Client: The target is a DUF6894 domain-containing protein from Methylobacterium, possibly just one domain of it.

Target sequence: MPRFFIDTDDSAHVIIDEDGAEYRDLASAEDMAMRTLPEMAQSRHPARNWREISATVRDEAGVIRFRASLALTVERVRLDRNAPEKAAA

Starting nanobody, numbered sequentially along its chain: QVQLVESGGGLVQAGGTLKLSCAASGSVTFSYGAAWYRQAPGKQRELVASIVGDDDEYYADSVKGRFTISKDNAENTLYLRMNSLKPEDTAVYYCKAKQFRYGGLQSYWGQGTQVTVSS

What is the site like?

Consultant: It combines a helical face, including Met32, Arg35, Thr36, Glu39 and Met40, with strand residues such as Ile6 and a largely acidic loop from Asp17 to Arg24. All structures and binding effects here come from computation, not measurement.

Client: The first variant changes the binder's Gly53 to Glu, in CDR2, where glycine makes no lasting contact.

Consultant: Predicted binding is about the same, so the starting design remains the current lead. Glu53 only grazes the target's Arg35, probably too lightly for the opposite charges to help.

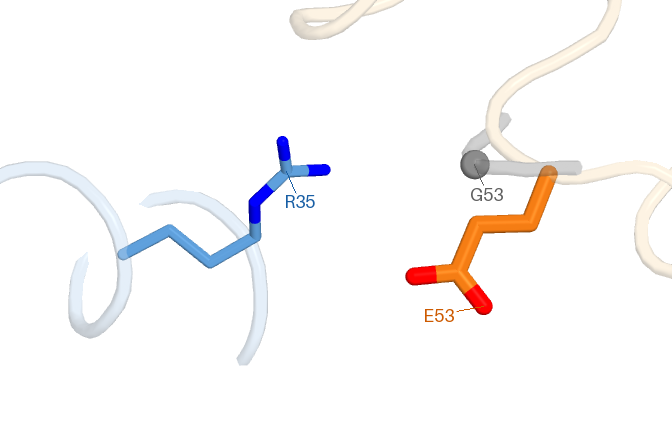
Gly53 to Glu near Arg35, with the old side chain gray, the new one orange and target residues blue. The close-ups each come from a single predicted structure, whose polar contacts are dashed; the description keeps to bonds found in a majority of the models.

Client: What about Leu105 to Phe in CDR3? The leucine rests against the target's Ile6 and Thr36.

Consultant: Predicted binding is weaker, and the mutation is dropped. Phe105 keeps both partners and adds Met32, so the contacts don't explain the loss. A rigid ring may fit less comfortably than leucine.

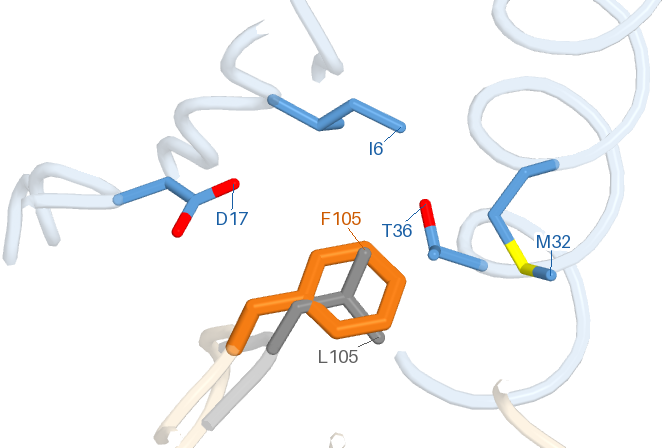
Leu105 to Phe, with the target's Ile6, Asp17, Met32 and Thr36.

Client: And Gly33 to Leu in CDR1, where glycine has no steady partner?

Consultant: This gives stronger predicted binding and becomes the current lead. Leu33 lies against the target's Tyr23, probably burying nonpolar surface that glycine cannot cover.

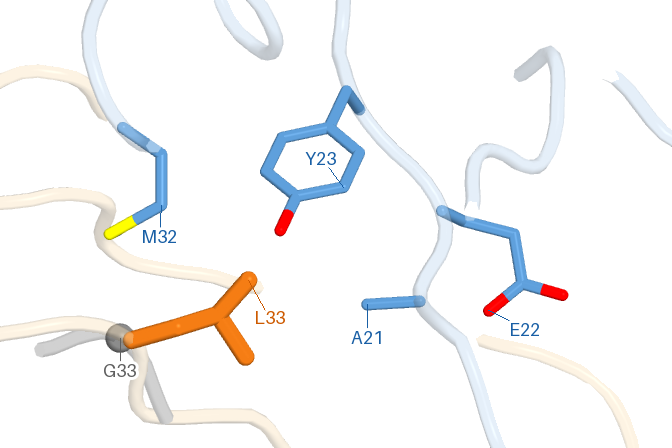
Gly33 to Leu, with the target's Ala21, Glu22, Tyr23 and Met32.

Client: Next is Tyr58 to Asn in CDR2. The tyrosine leans on the target's Met1 and Arg24.

Consultant: Predicted binding is far weaker, so Tyr58 stays. Asn58 hydrogen-bonds to the target's Glu22, but the binder shifts, losing its Tyr37 bond to Glu22, its Ser31 bond to Arg35 and its Leu33 contact with Tyr23. The broad ring likely helps hold the binder in position.

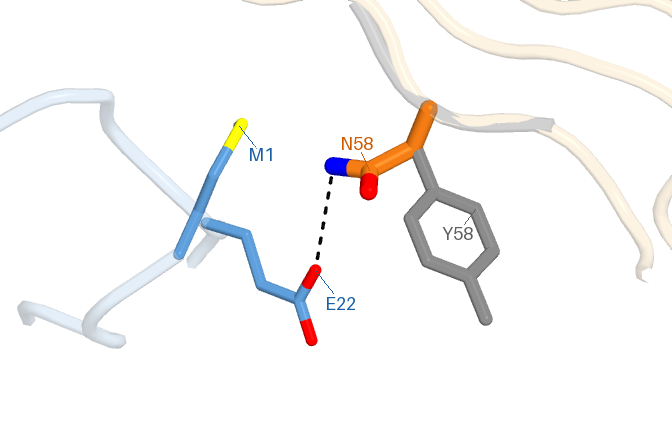
Tyr58 to Asn, with the binders superimposed, beside the target's Met1 and Glu22.

Client: Suppose we combine Asp56 to Leu, Tyr58 to Lys and Phe100 to Arg. Asp56 bonds with the target's Arg24 and Ser28, Tyr58 touches Met1 and Arg24, and Phe100 in CDR3 covers Thr36, Glu39 and Met40.

Consultant: The lead stands, as predicted binding is far weaker. No reliable bound arrangement emerges. Removing a salt bridge and both rings plausibly costs too much, but the effects can't be separated.

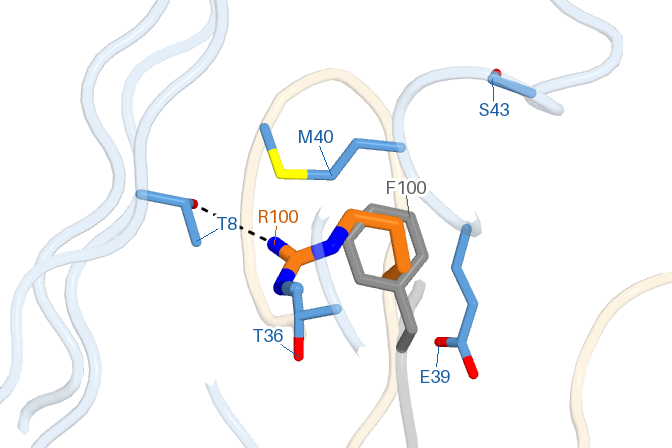
Phe100 to Arg, with the target's Thr8, Thr36, Glu39, Met40 and Ser43.

Client: How about Tyr32 to Phe with Gly53 to Glu? Tyr32 in CDR1 lies on the target's Met32, Arg35 and Glu39, hydrogen-bonding to the last, while Gly53 just brushes Arg35.

Consultant: Predicted binding is stronger, and both mutations enter the current lead. Phe32 keeps those neighbors without the hydrogen bond, and Glu53 skims Asp31, Met32 and Arg35. The hydroxyl seems dispensable, though neither mutation is isolated on this background.

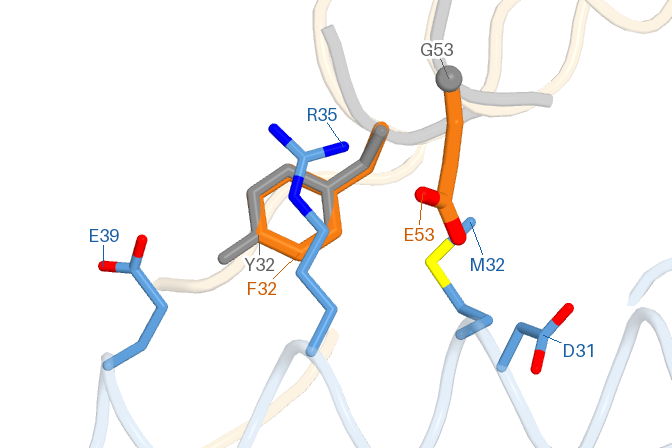
Tyr32 to Phe and Gly53 to Glu, with the target's Asp31, Met32, Arg35 and Glu39.

Client: Now Glu57 to Ile, Lys96 to Pro and Leu105 to Asp. Glu57 makes a backbone hydrogen bond with the target's Arg24, Lys96 bonds to Asp19 and the Gly20 backbone, and Leu105 meets Ile6 and Thr36.

Consultant: These are rejected, with far weaker predicted binding. The model cannot place the binder with confidence. Proline removes a charge partner and may distort the base of CDR3, while aspartate brings charge to a nonpolar patch. Any of the mutations could contribute.

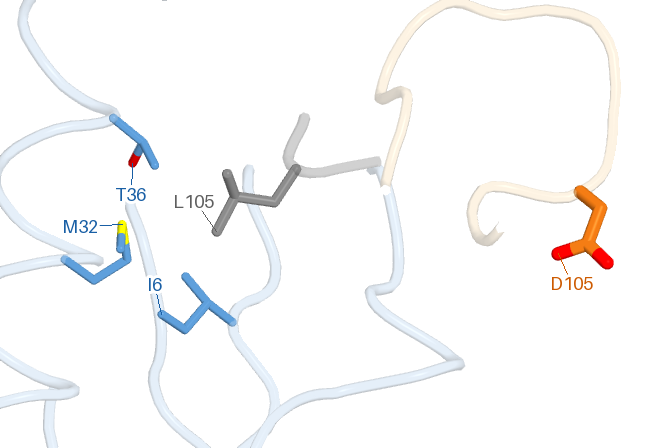
Leu105 to Asp, overlaid on the earlier pose, with the target's Ile6, Met32 and Thr36.

Client: What of Phe32 to Tyr with Asp56 to Ile? Phe32 touches the target's Met32, Arg35 and Glu39, and Asp56 forms a salt bridge with Arg24.

Consultant: The pair makes predicted binding weaker and is set aside. Tyr32 loses touch with Glu39, and Ile56 finds no stable partner. The binder's Glu57 takes over the bridge to Arg24, apparently without making up the difference. Either mutation could be responsible.

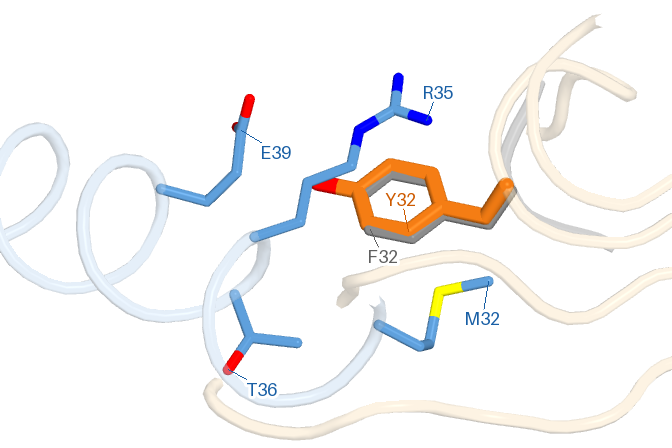
Phe32 to Tyr, with the target's Met32, Arg35, Thr36 and Glu39.

Client: Take Phe32 to Trp, Gln99 to Ala and Gln106 to Arg. Phe32 still lies on the target's helix. In CDR3, Gln99 has no regular partner and Gln106 lightly touches the target's Ile15.

Consultant: Predicted binding is stronger, making this the current lead. Trp32 extends to Thr36, Arg106 settles against Ile15, and Ala99 makes no steady contact. The binder's Glu53 now forms a salt bridge with Arg35, Ser31 adds a hydrogen bond to it, and Leu33 reaches Ala21, though Leu105 leaves Thr36. A closer overall fit seems likely, but no single mutation earns the credit.

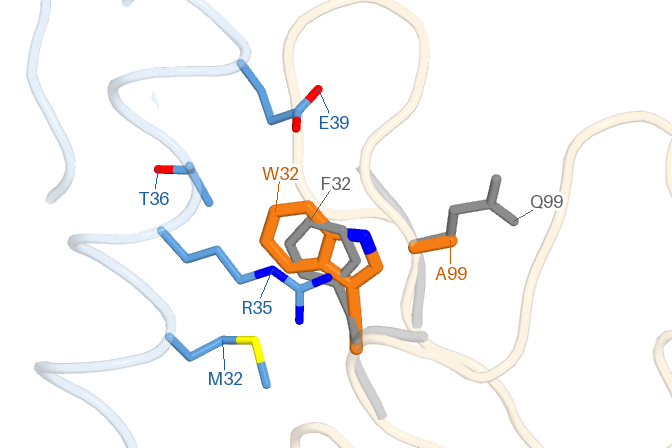
Phe32 to Trp and Gln99 to Ala, with the target's Met32, Arg35, Thr36 and Glu39.

Client: And Phe100 to Ile alone? The ring spans the target's Thr36, Glu39 and Met40.

Consultant: Phe100 is kept, because predicted binding is weaker with isoleucine. Ile100 misses Met40, and the binder's Ser31 loses its bonds to Arg35. The shorter, branched side chain probably covers too little of the helix.

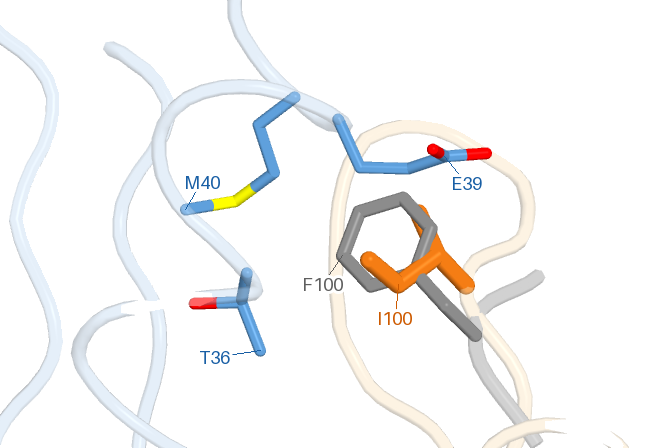
Phe100 to Ile, with the target's Thr36, Glu39 and Met40.

Client: Consider Ser31 to Ile with Tyr58 to Arg. Ser31 in CDR1 hydrogen-bonds to the target's Arg35, and Tyr58 rests on Met1.

Consultant: Far weaker predicted binding rules the pair out. Ile31 loses hold of the target, while Arg58 touches Met1 but puts positive charge beside Arg24. Lost hydrogen bonds and repulsion may both contribute.

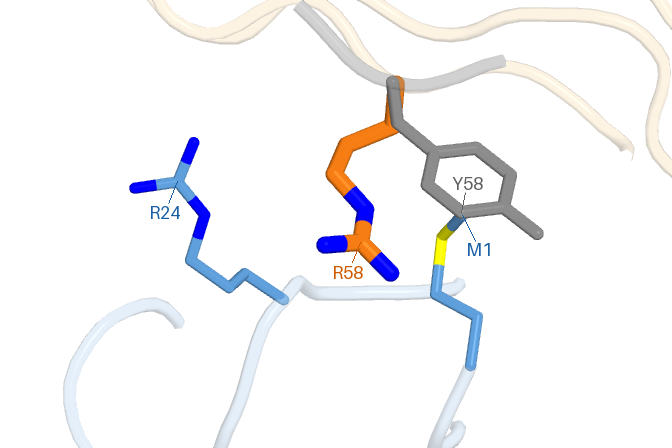
Tyr58 to Arg, with the target's Met1 and Arg24.

Client: What happens with Glu53 to Trp, Tyr58 to Glu and Lys98 to His? Glu53 pairs with the target's Arg35, Tyr58 meets Met1, and Lys98 in CDR3 pairs with Asp17 and touches Ala21.

Consultant: Predicted binding comes out weaker, leaving the lead unchanged. Trp53 lies against Met32 and Arg35, Glu58 forms a salt bridge with Arg24, and His98 hydrogen-bonds to Asp17. These gains apparently don't repay the loss of the original bridges, the tyrosine ring and Ser31's bonds to Arg35.

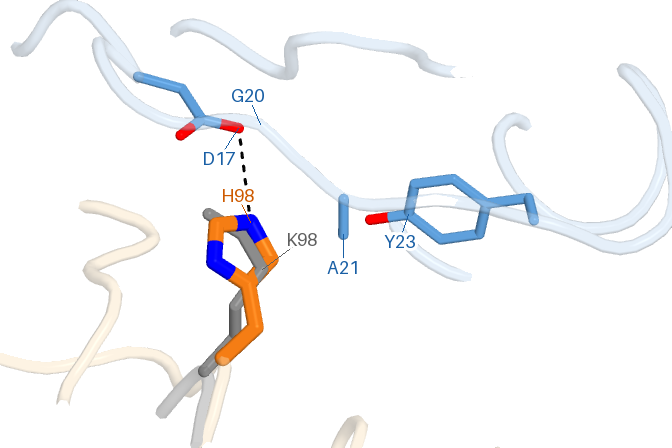
Lys98 to His, with the target's Asp17, Gly20, Ala21 and Tyr23.

Client: Then Tyr58 to Lys, Arg106 to Ile and Ser107 to His? Tyr58 contacts the target's Met1, Arg106 contacts Ile15, and Ser107 hydrogen-bonds to Asp19.

Consultant: Predicted binding is far weaker, and none is retained. There is no trustworthy placement to inspect. Losing Tyr58 is a plausible cause given the earlier variants, and histidine might also crowd Asp19.

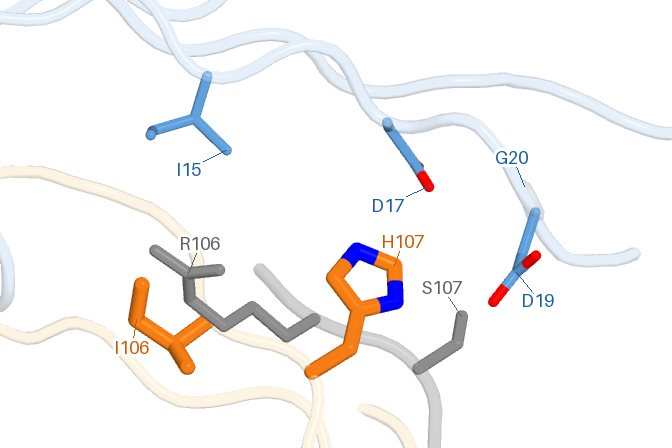
Ser107 to His and Arg106 to Ile, with the target's Ile15, Asp17, Asp19 and Gly20.

Client: How does Trp32 to Tyr fare alone? The tryptophan covers the target's Met32, Arg35, Thr36 and Glu39.

Consultant: Predicted binding is essentially unchanged, and the lead keeps Trp32. Tyr32 covers the same residues and hydrogen-bonds to Glu39, while contacts elsewhere rearrange. Either ring seems adequate, so tryptophan's size alone is unlikely to explain the earlier gain.

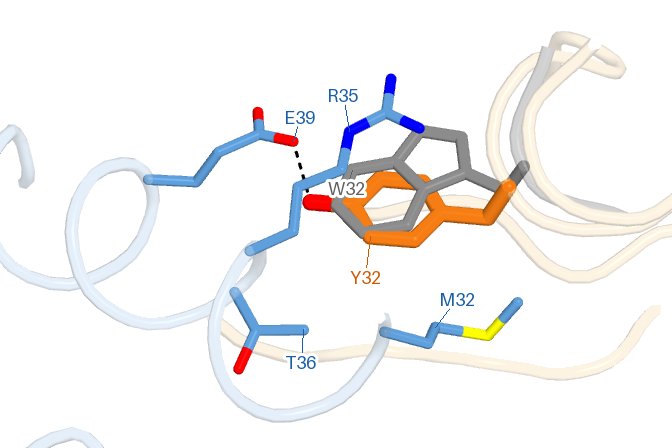
Trp32 to Tyr, with the target's Met32, Arg35, Thr36 and Glu39.

Client: And Trp32 to Tyr with Leu33 to Ile and Phe100 to Tyr? Trp32 and Phe100 lie along the target's helix, and Leu33 touches its Ala21 and Tyr23.

Consultant: This combination is discarded for far weaker predicted binding. Tyr32 bonds to Glu39, Ile33 trades Ala21 for Met32, and Tyr100 bonds to Ser43, but both tyrosines miss Thr36. Since Tyr32 alone is tolerated, suspicion falls on isoleucine's different branching, the hydroxyl at 100, or their combination.

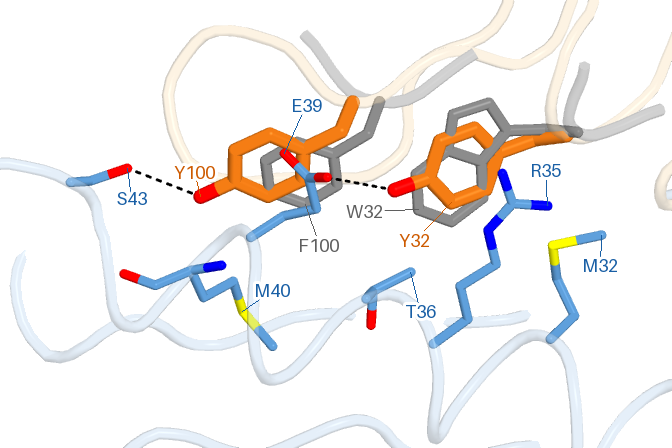
Trp32 to Tyr and Phe100 to Tyr, with the target's Met32, Arg35, Thr36, Glu39, Met40 and Ser43.

Client: What about Trp32 to Tyr, Asp56 to His and Lys98 to Arg? Trp32 sits on the target's helix, while Asp56 and Lys98 form salt bridges with its Arg24 and Asp17, respectively.

Consultant: Predicted binding is far weaker, so the lead holds. Tyr32 misses Glu39, Arg98 keeps the Asp17 bridge and bonds to the Ile6 backbone, and His56 touches Met1, Tyr23 and Arg24 without a salt bridge. The binder shifts, pulling Leu33 off Tyr23 and Tyr37 off Glu22. The bulkier residues at 56 and 98 may be displacing it.

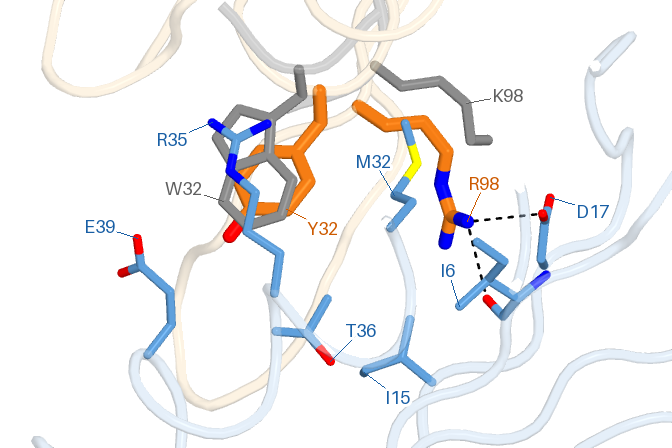
Trp32 to Tyr and Lys98 to Arg, with the target's Ile6, Ile15, Asp17, Met32, Arg35, Thr36 and Glu39.

Client: Which design is best overall?

Consultant: The one carrying Tyr32 to Trp, Gly33 to Leu, Gly53 to Glu, Gln99 to Ala and Gln106 to Arg. Its predicted binding is far stronger than the starting design's, and its interface is modelled with confidence.

Final sequence: QVQLVESGGGLVQAGGTLKLSCAASGSVTFSWLAAWYRQAPGKQRELVASIVEDDDEYYADSVKGRFTISKDNAENTLYLRMNSLKPEDTAVYYCKAKAFRYGGLRSYWGQGTQVTVSS

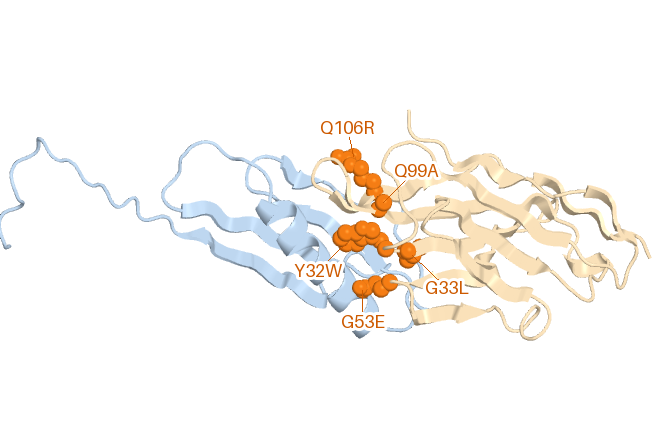
The final complex, with the target pale blue, the binder pale orange and side chains that differ from the start as orange spheres.

Client: So what does this target want from a binder?

Consultant: The predictions favor aromatic rings against its helix, with some latitude at binder position 32 and phenylalanine at 100. They also favor Leu33 against the target's Tyr23, Tyr58 against Met1 and Leu105 against Ile6. Single mutations support the choices at 33, 58, 100 and 105.

Around these, the modelled interface matches charges and hydrogen bonds. The binder's Ser31 and Glu53 engage Arg35, Asp56 pairs with Arg24, and Arg106 lies on Ile15. The target's acidic loop takes the binder's Lys96, Lys98 and Ser107, plus framework residues Tyr37, Leu47 and Trp109. Evidence for these is less direct, coming from combined mutations or contacts alone.

The predictions argue against replacing Tyr58, shrinking Phe100, putting a ring at 105 and, less certainly, removing salt bridges or placing positive charge beside the target's Arg24. New contacts seem to offer little when they disturb the existing fit.